# Nanobody swaps against a PPE domain-containing protein

The target is a PPE domain-containing protein from Carbonactinospora thermoautotrophica.

Target sequence: MVSREDHIRMWQEIHAGDPMRINSAGSGWNQLANDYAIVAARLREEIAKSAHVWQGQAAEEFRAELSKLEQRTRGFIEQASGFGEVMFALAKALGEAQSRMPEVPPERNIFQEGYAEAKEFVTGE

Starting nanobody, numbered sequentially: QVQLVESGGGLVQSGDSLRLSCTASGRTFSIKSMGWYRQAPGKRRELVADIYKTGFTVYADSVKGRFTISRDNTKDTVYLQMNSLKPEDTAVYYCNAFAGDEFIDYWGKGTQVTVSS

In silico complex, binder last:
């Protein structure tokens, strides 16, 4: 059995979090993943361009280093998008909890409640 | 070690659709993304589409809205649905798998897609 005071506290605790801010953080992580995808694409393009105009051992070593950077950038895409998905799941779960838990009605003083109950009993209203 | 096998290429007319597939085998647990690149004669190889384990996708601007990459979670298989094909899409399409923990790319042998007017 949940008391009125326990219900108020639970409602306040659930509503201390803001699903929209959490969802926005998730969107931020996805934007970061997209930015990394742009960087990775630029690195691939520059590697390909250099192969047309610069050959030799030194050129191949330089392109190998750029390929490592491109691969590391793609590793960050996976990580950032993973954080995004966690944030979206949290926002969804919190929003559902907030929508299912009814707000407690404004407190009525005991005289108003006692009068209303007595009036209802006598009048049937 | 990972091996990639592509299928679904061919000759089609402008406006047609094709579906490419690529199945990975071997040590596939380390794969973080799979995708498609293409190379036309006389041109640089370019990314077409990429899909990460998280479901995050990347598309080249030239194919957005026409191509869709998807993954079968149960088969280590990636698909590229190519709609509204244009002669400019003519290329060899290569499957790619990225093993992120080791920073290694694996490549398929490629499949030819030819779009005639």
């Amino acid at each position: 059995m949940v008391s009125r005071e326990d219900h108020i506290r639970m409602w306040q605790e659930i509503h201390a979090g803001d699903p929209m801010r959490i969802n926005s953080a998730g969107s931020g992580w996805n934007q970061l993943a997209n930015d990394y995808a742009i960087v990775a694409a630029r690195l691939r393009e520059e590697i390909a361009k250099s192969a047309h105009v610069w050959q030799g051992q030194a050129a191949e070593e330089f392109r190998a280093e750029l390929s490592k950077l491109e691969q590391r950038t793609r590793g960050f895409i996976e990580q950032a998008s993973g954080f995004g998905e966690v944030m979206f799941a949290l926002a969804k779960a919190l929003g559902e909890a907030q929508s299912r838990m009814p707000e407690v009605p404004p407190e009525r003083n005991i005289f108003q409640e006692g009068y209303a109950e007595a009036k209802e009993f006598v009048t049937g209203e | 070690q990972v091996q990639l096998v592509e299928s679904g290429g061919g000759l089609v007319q402008s406006g047609d659709s094709l579906r490419l597939s690529c199945t990975a085998s071997g040590r596939t647990f380390s794969i973080k993304s799979m995708g498609w690149y293409r190379q036309a004669p006389g041109k640089r190889r370019e990314l077409v589409a990429d899909i990460y384990k998280t479901g995050f996708t990347v598309y080249a601007d030239s194919v957005k809205g026409r191509f869709t990459i998807s993954r079968d979670n149960t088969k280590d298989t990636v698909y590229l649905q190519m709609n509204s094909l244009k002669p400019e899409d003519t290329a060899v399409y290569y499957c790619n798998a990225f093993a992120g923990d080791e920073f290694i790319d694996y490549w398929g042998k490629g499949t030819q897609v030819t779009v005639s007017s």

Every structure and binding outcome here is predicted, and none is measured.

## Design 1: glutamate 102 to aspartate

Once glutamate 102 to aspartate is introduced, the nanobody becomes a tighter binder in the prediction. The swap shortens a CDR3 side chain and keeps its charge. Neither residue holds a steady contact with the target, so the contacts do not explain the gain. This design becomes the running best.

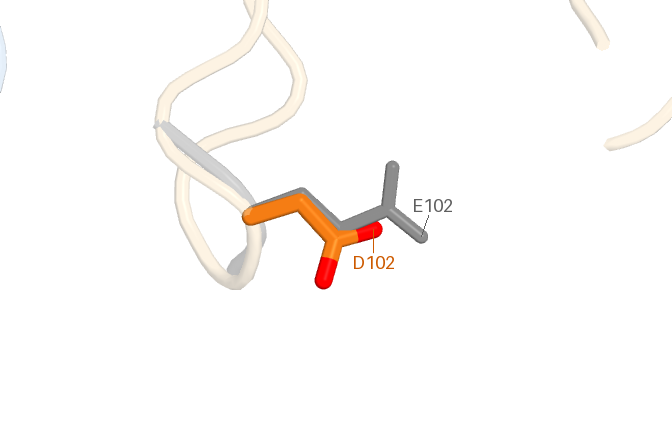
Glutamate 102 to aspartate, with the old side chain gray, the new one orange and no target residue (blue in these close-ups) near enough to draw. In every panel, a dashed line is a polar contact in that particular model; a bond that most other predictions lack is treated as absent in the text.

## Design 2: phenylalanine 29 to serine, aspartate 101 to asparagine

With these two swaps, the binder is expected to bind more strongly than the running best. Neither position, in CDR1 and CDR3 respectively, steadily touches the target before or after. Binder Phe98 and Phe103 do gain packing against target Gly75, so the benefit may be indirect. Both swaps carry forward.

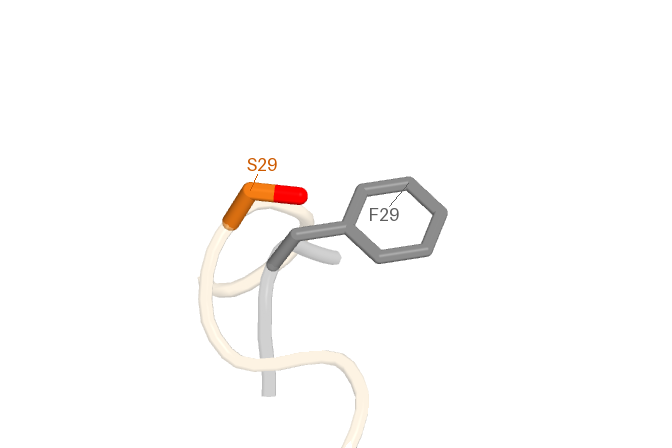
Phenylalanine 29 to serine, with no target residue in range.

## Design 3: threonine 54 to serine, asparagine 101 to aspartate, isoleucine 104 to proline

Together, these swaps strengthen predicted binding. In CDR2, Ser54 keeps threonine's hydrogen bond and packing with target Ser81 and adds packing on Glu85. The restored Asp101 now lies against target Gln71 and Arg72, forming a salt bridge with the arginine. Pro104 grazes Gln71, where isoleucine had no steady contact, while binder Phe103 loses its packing.

Proline may reshape CDR3 so that the aspartate can reach, but no swap is isolated. All three enter the running best.

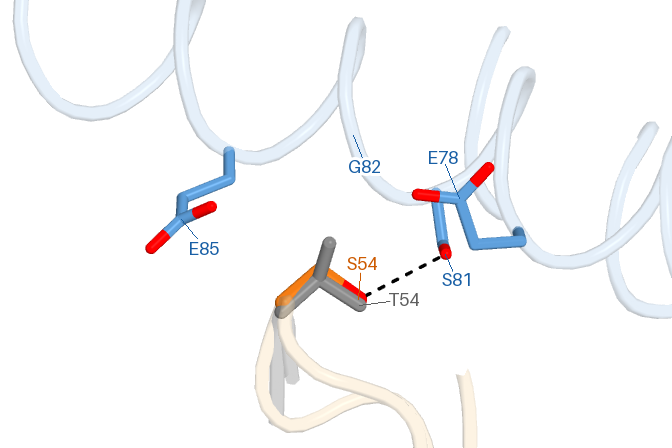
Threonine 54 to serine beside target Glu78, Ser81, Gly82 and Glu85.

## Design 4: aspartate 50 to asparagine, aspartate 101 to glutamate, aspartate 105 to leucine

If the binder takes on these swaps, its predicted engagement is severely impaired, and no reliable pose emerges. Binder Asp50 has no steady contact in the running best, but Asp105 hydrogen-bonds to target Gln71 and pairs with Arg74. Leucine can do neither, and the longer Glu101 may fit target Arg72 less well. None of the swaps is kept.

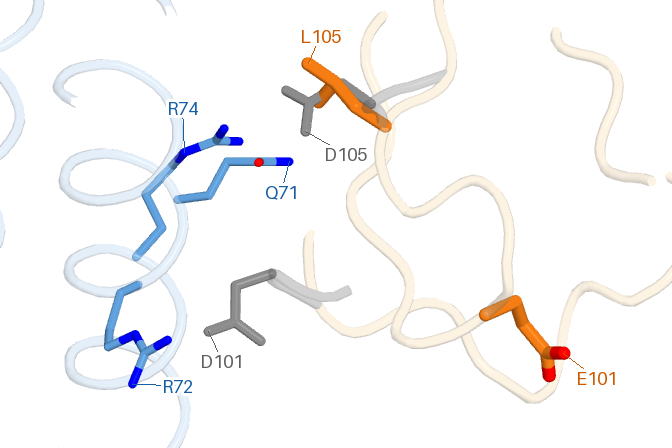
Aspartate 105 to leucine and aspartate 101 to glutamate, laid onto the earlier pose by target Gln71, Arg72 and Arg74.

## Design 5: serine 54 to arginine, phenylalanine 98 to aspartate

This variant probably binds far worse, and the model cannot place it with confidence. Arginine is bulky for the spot where binder Ser54 meets target Ser81. Aspartate removes the CDR3 ring that covers target Gln71, Arg74 and Gly75. Either could be responsible, and both are dropped.

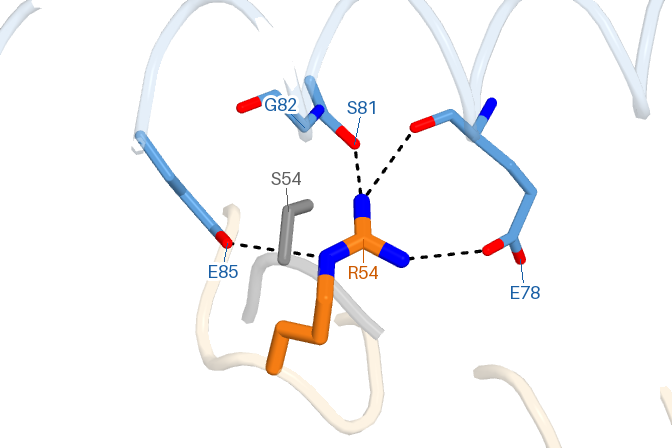
Serine 54 to arginine near target Glu78, Ser81, Gly82 and Glu85.

## Design 6: phenylalanine 103 to tryptophan

The computed effect of phenylalanine 103 to tryptophan is about neutral. Both residues hydrogen-bond to target Gln71 through the binder's backbone, which likely explains why a larger ring matters little. The running best stands.

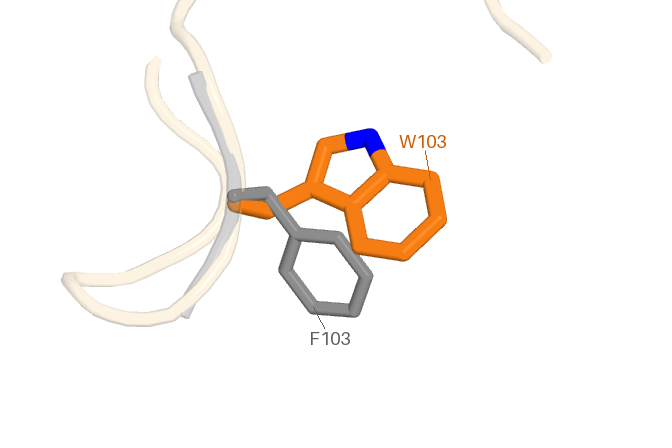
Phenylalanine 103 to tryptophan, with no target residue close enough to show.

## Design 7: tyrosine 52 to asparagine, serine 54 to asparagine, proline 104 to methionine

Once these swaps are introduced, the nanobody becomes a much weaker predicted binder, with no dependable pose. In CDR2, Tyr52 normally rests on target Ile77 and Glu78, a surface that a small amide would struggle to cover. The binder also gives up its serine at target Ser81 and the proline's restraint on CDR3. The causes cannot be separated, and the design is set aside.

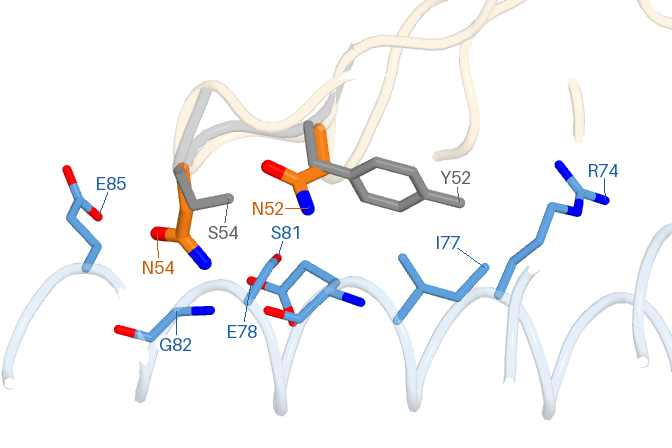
Serine 54 to asparagine and tyrosine 52 to asparagine, overlaid on the earlier pose near target Ile77, Glu78 and Ser81.

## Design 8: lysine 32 to histidine, asparagine 96 to aspartate, phenylalanine 98 to aspartate

Edited this way, the binder is expected to bind far less strongly. In CDR1, Lys32 packs and forms a salt bridge with target Glu78, whereas His32 only brushes Arg74. Binder position 96 loses its faint touch on that arginine. Asp98 trades the ring's packing for a salt bridge with Arg74, but sits near the like-charged target Glu70.

The pose shifts, and binder Ser54 leaves target Ser81. New framework contacts apparently fail to compensate, and the running best is unchanged.

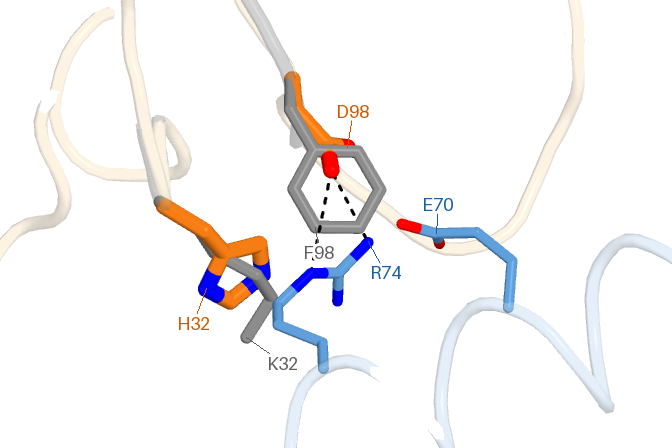
Phenylalanine 98 to aspartate and lysine 32 to histidine by target Glu70 and Arg74, with the old binder laid onto the new pose.

## Design 9: lysine 32 to glutamate, serine 54 to glycine

This pair sharply weakens modelled binding and leaves the pose uncertain. Binder Glu32 would face target Glu78 with a like charge, and Gly54 has no hydroxyl to offer target Ser81. Both are plausible causes, and neither swap is retained.

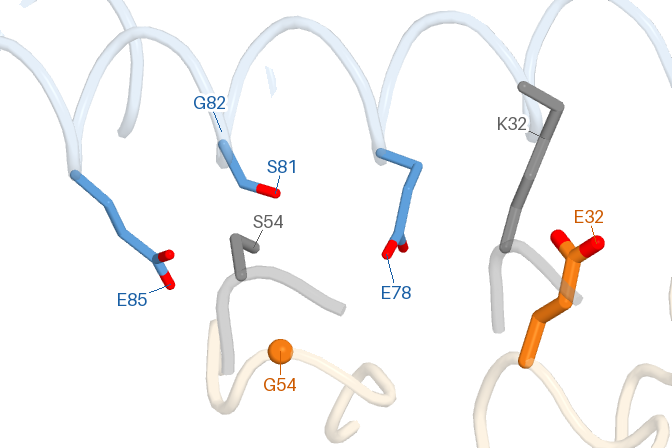
Serine 54 to glycine and lysine 32 to glutamate near target Glu78, Ser81, Gly82 and Glu85.

## Design 10: phenylalanine 103 to leucine

If the binder takes on phenylalanine 103 to leucine, its predicted engagement is roughly preserved. The backbone hydrogen bond to target Gln71 survives, and binder Gly100 adds another. The salt bridges from binder Lys32 and Asp101 disappear, suggesting that neither is indispensable. With no clear gain, Phe103 stays.

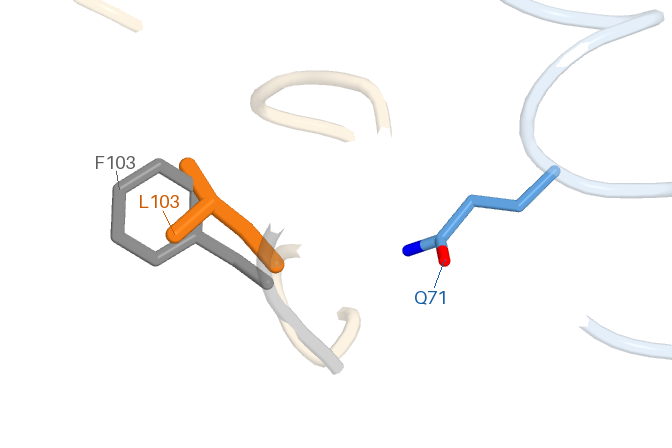
Phenylalanine 103 to leucine beside target Gln71.

## Design 11: aspartate 101 to tyrosine, phenylalanine 103 to proline, aspartate 105 to proline

This variant probably binds much worse, with no trustworthy placement. It removes both CDR3 carboxylates that pair with target Arg72 and Arg74. Two more prolines could also distort the backbone that hydrogen-bonds to target Gln71. All three swaps are discarded.

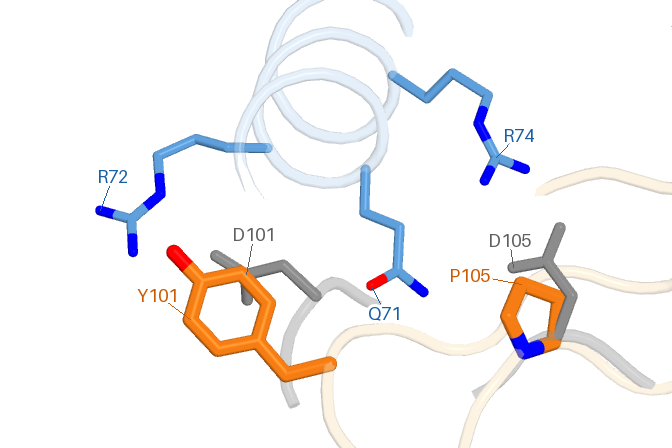
Aspartate 101 to tyrosine and aspartate 105 to proline, set on the earlier pose by target Gln71, Arg72 and Arg74.

## Design 12: phenylalanine 56 to proline

The computed effect of phenylalanine 56 to proline is strongly unfavorable. This CDR2 ring spans target Asn30, Ala33, Asn34, Ile77 and Ser81, and proline reaches only the middle three. Binder Tyr52 and Ser54 also lose packing on target Glu78 and Ser81, respectively.

Binder Tyr37 and Asp50 gain polar contacts with target Arg44, but these seem a poor substitute for broad packing. Proline may also strain the loop. Phe56 is kept.

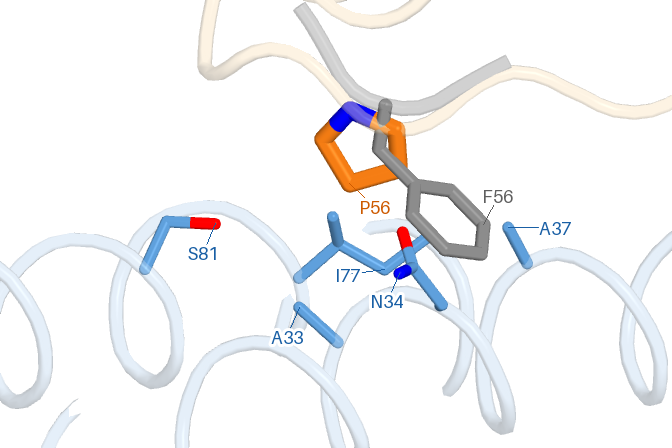
Phenylalanine 56 to proline near target Ala33, Asn34, Ile77 and Ser81, with the old binder laid onto the new pose.

## Design 13: tyrosine 52 to glutamine, phenylalanine 56 to asparagine

Once both swaps are in, the nanobody is a far weaker binder by prediction and has no settled pose. The two CDR2 rings flanking target Ile77 become polar amides, which probably shield that hydrophobic side chain poorly. The running best keeps its rings.

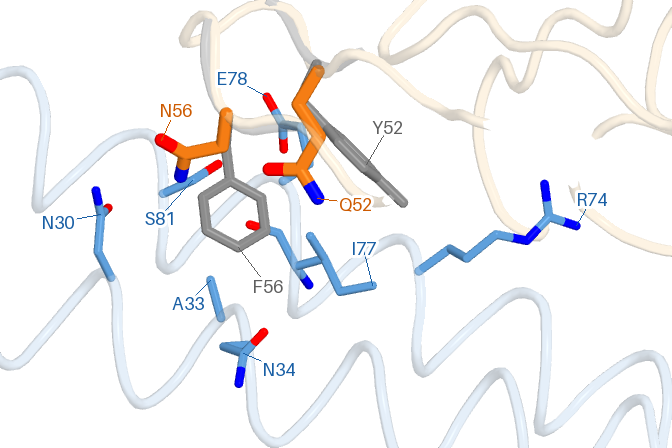
Phenylalanine 56 to asparagine and tyrosine 52 to glutamine, overlaid on the earlier pose around target Ala33, Asn34, Ile77 and Glu78.

## Design 14: lysine 32 to glutamine, tyrosine 52 to valine, proline 104 to leucine

With these edits, the binder is predicted to bind much less strongly, and its position is unresolved. Both binder contacts with target Glu78 are affected, since glutamine lacks lysine's charge and valine lacks tyrosine's reach. Leucine may loosen CDR3 as well. Nothing carries forward.

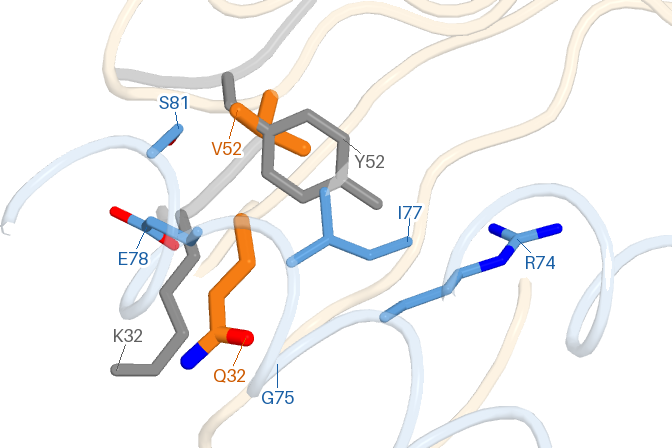
Tyrosine 52 to valine and lysine 32 to glutamine near target Arg74, Ile77 and Glu78.

## Design 15: tyrosine 52 to tryptophan, phenylalanine 56 to leucine, phenylalanine 98 to proline

This combination greatly weakens predicted binding and yields no convincing pose. It alters all three binder rings that pack along the target helix from Gln71 to Ser81. The replacements remain largely nonpolar, so shape seems to matter beyond hydrophobicity. The running best holds.

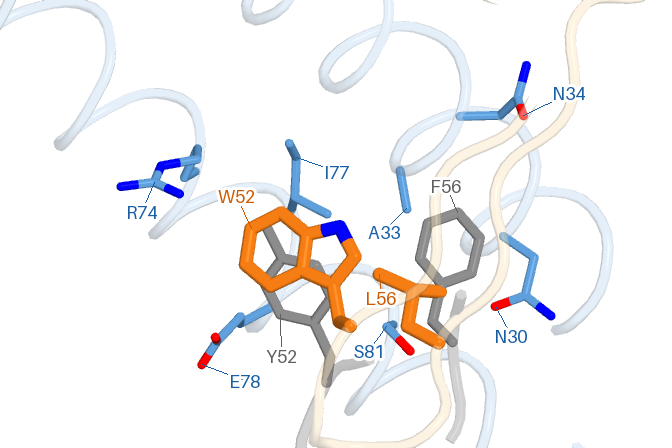
Phenylalanine 56 to leucine and tyrosine 52 to tryptophan near target Ala33, Asn34, Ile77 and Glu78.

## Design 16: tyrosine 52 to tryptophan, proline 104 to glutamine

If the binder takes on this pair, its modelled engagement is heavily impaired. Trp52 still packs on target Ile77 and Glu78, while Gln104 loses proline's light touch on target Gln71. The pose moves, and binder Ser54 parts from target Ser81 and Glu85. The larger ring may displace CDR2, or CDR3 may need its proline. Neither swap is adopted.

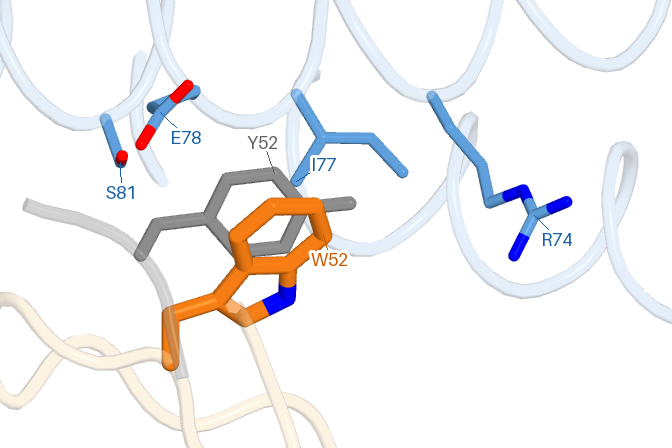
Tyrosine 52 to tryptophan beside target Arg74, Ile77, Glu78 and Ser81.

## Design 17: serine 54 to asparagine

The serine 54 to asparagine variant probably binds far worse. Asn54 still hydrogen-bonds to target Ser81 but no longer packs on it or on Glu85, and binder Lys32 stops packing on target Glu78. New contacts appear elsewhere, including a salt bridge from binder Asp105 to target Arg44. A hydrogen bond alone appears insufficient here without a compact fit. Ser54 remains.

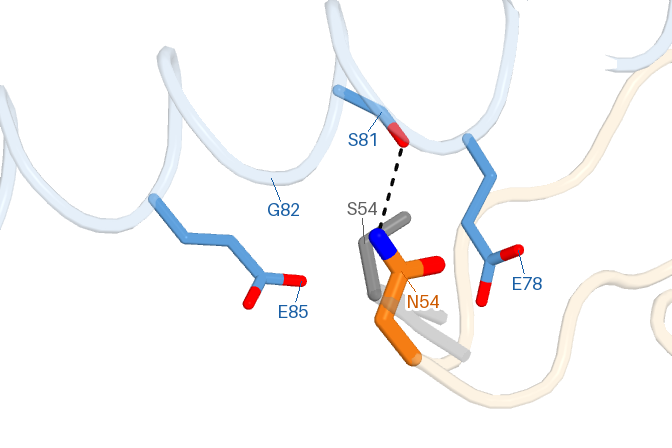
Serine 54 to asparagine beside target Glu78, Ser81, Gly82 and Glu85.

## The final design and what the target favors

Design 3 is the overall best, with a confidently modelled interface and far better predicted binding than the start. Its net swaps are phenylalanine 29 to serine, threonine 54 to serine, glutamate 102 to aspartate and isoleucine 104 to proline.

Final sequence: QVQLVESGGGLVQSGDSLRLSCTASGRTSSIKSMGWYRQAPGKRRELVADIYKSGFTVYADSVKGRFTISRDNTKDTVYLQMNSLKPEDTAVYYCNAFAGDDFPDYWGKGTQVTVSS

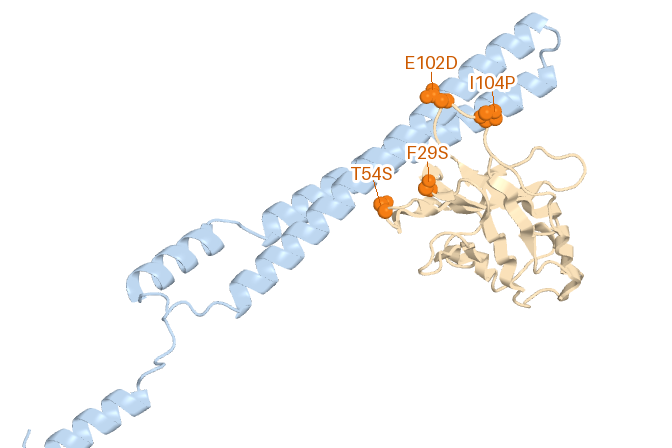
The final complex, with the target pale blue, the binder pale orange and the side chains that differ from the start as orange spheres.

The predictions favor aromatic packing on this helical site: binder Tyr52 on target Ile77 and Glu78, Phe56 between target Ala33 and Ile77, and Phe98 over target Gln71, Arg74 and Gly75. Beside target Ser81, they favor a small hydroxyl side chain at binder position 54. Only positions 54 and 56 have single swaps demonstrating their sensitivity.

They also favor complementary charges, with binder Lys32 at target Glu78, Asp101 at Arg72 and Asp105 at Arg74, although the first two bridges can lapse without a net predicted cost. Binder position 103 works through its backbone and accepts phenylalanine, tryptophan or leucine.

The predictions argue against asparagine at binder position 54 and proline at 56. On the weaker evidence of combined swaps, they also discourage replacing Tyr52, Phe98, Pro104 or Asp105, or placing an acid opposite target Glu78.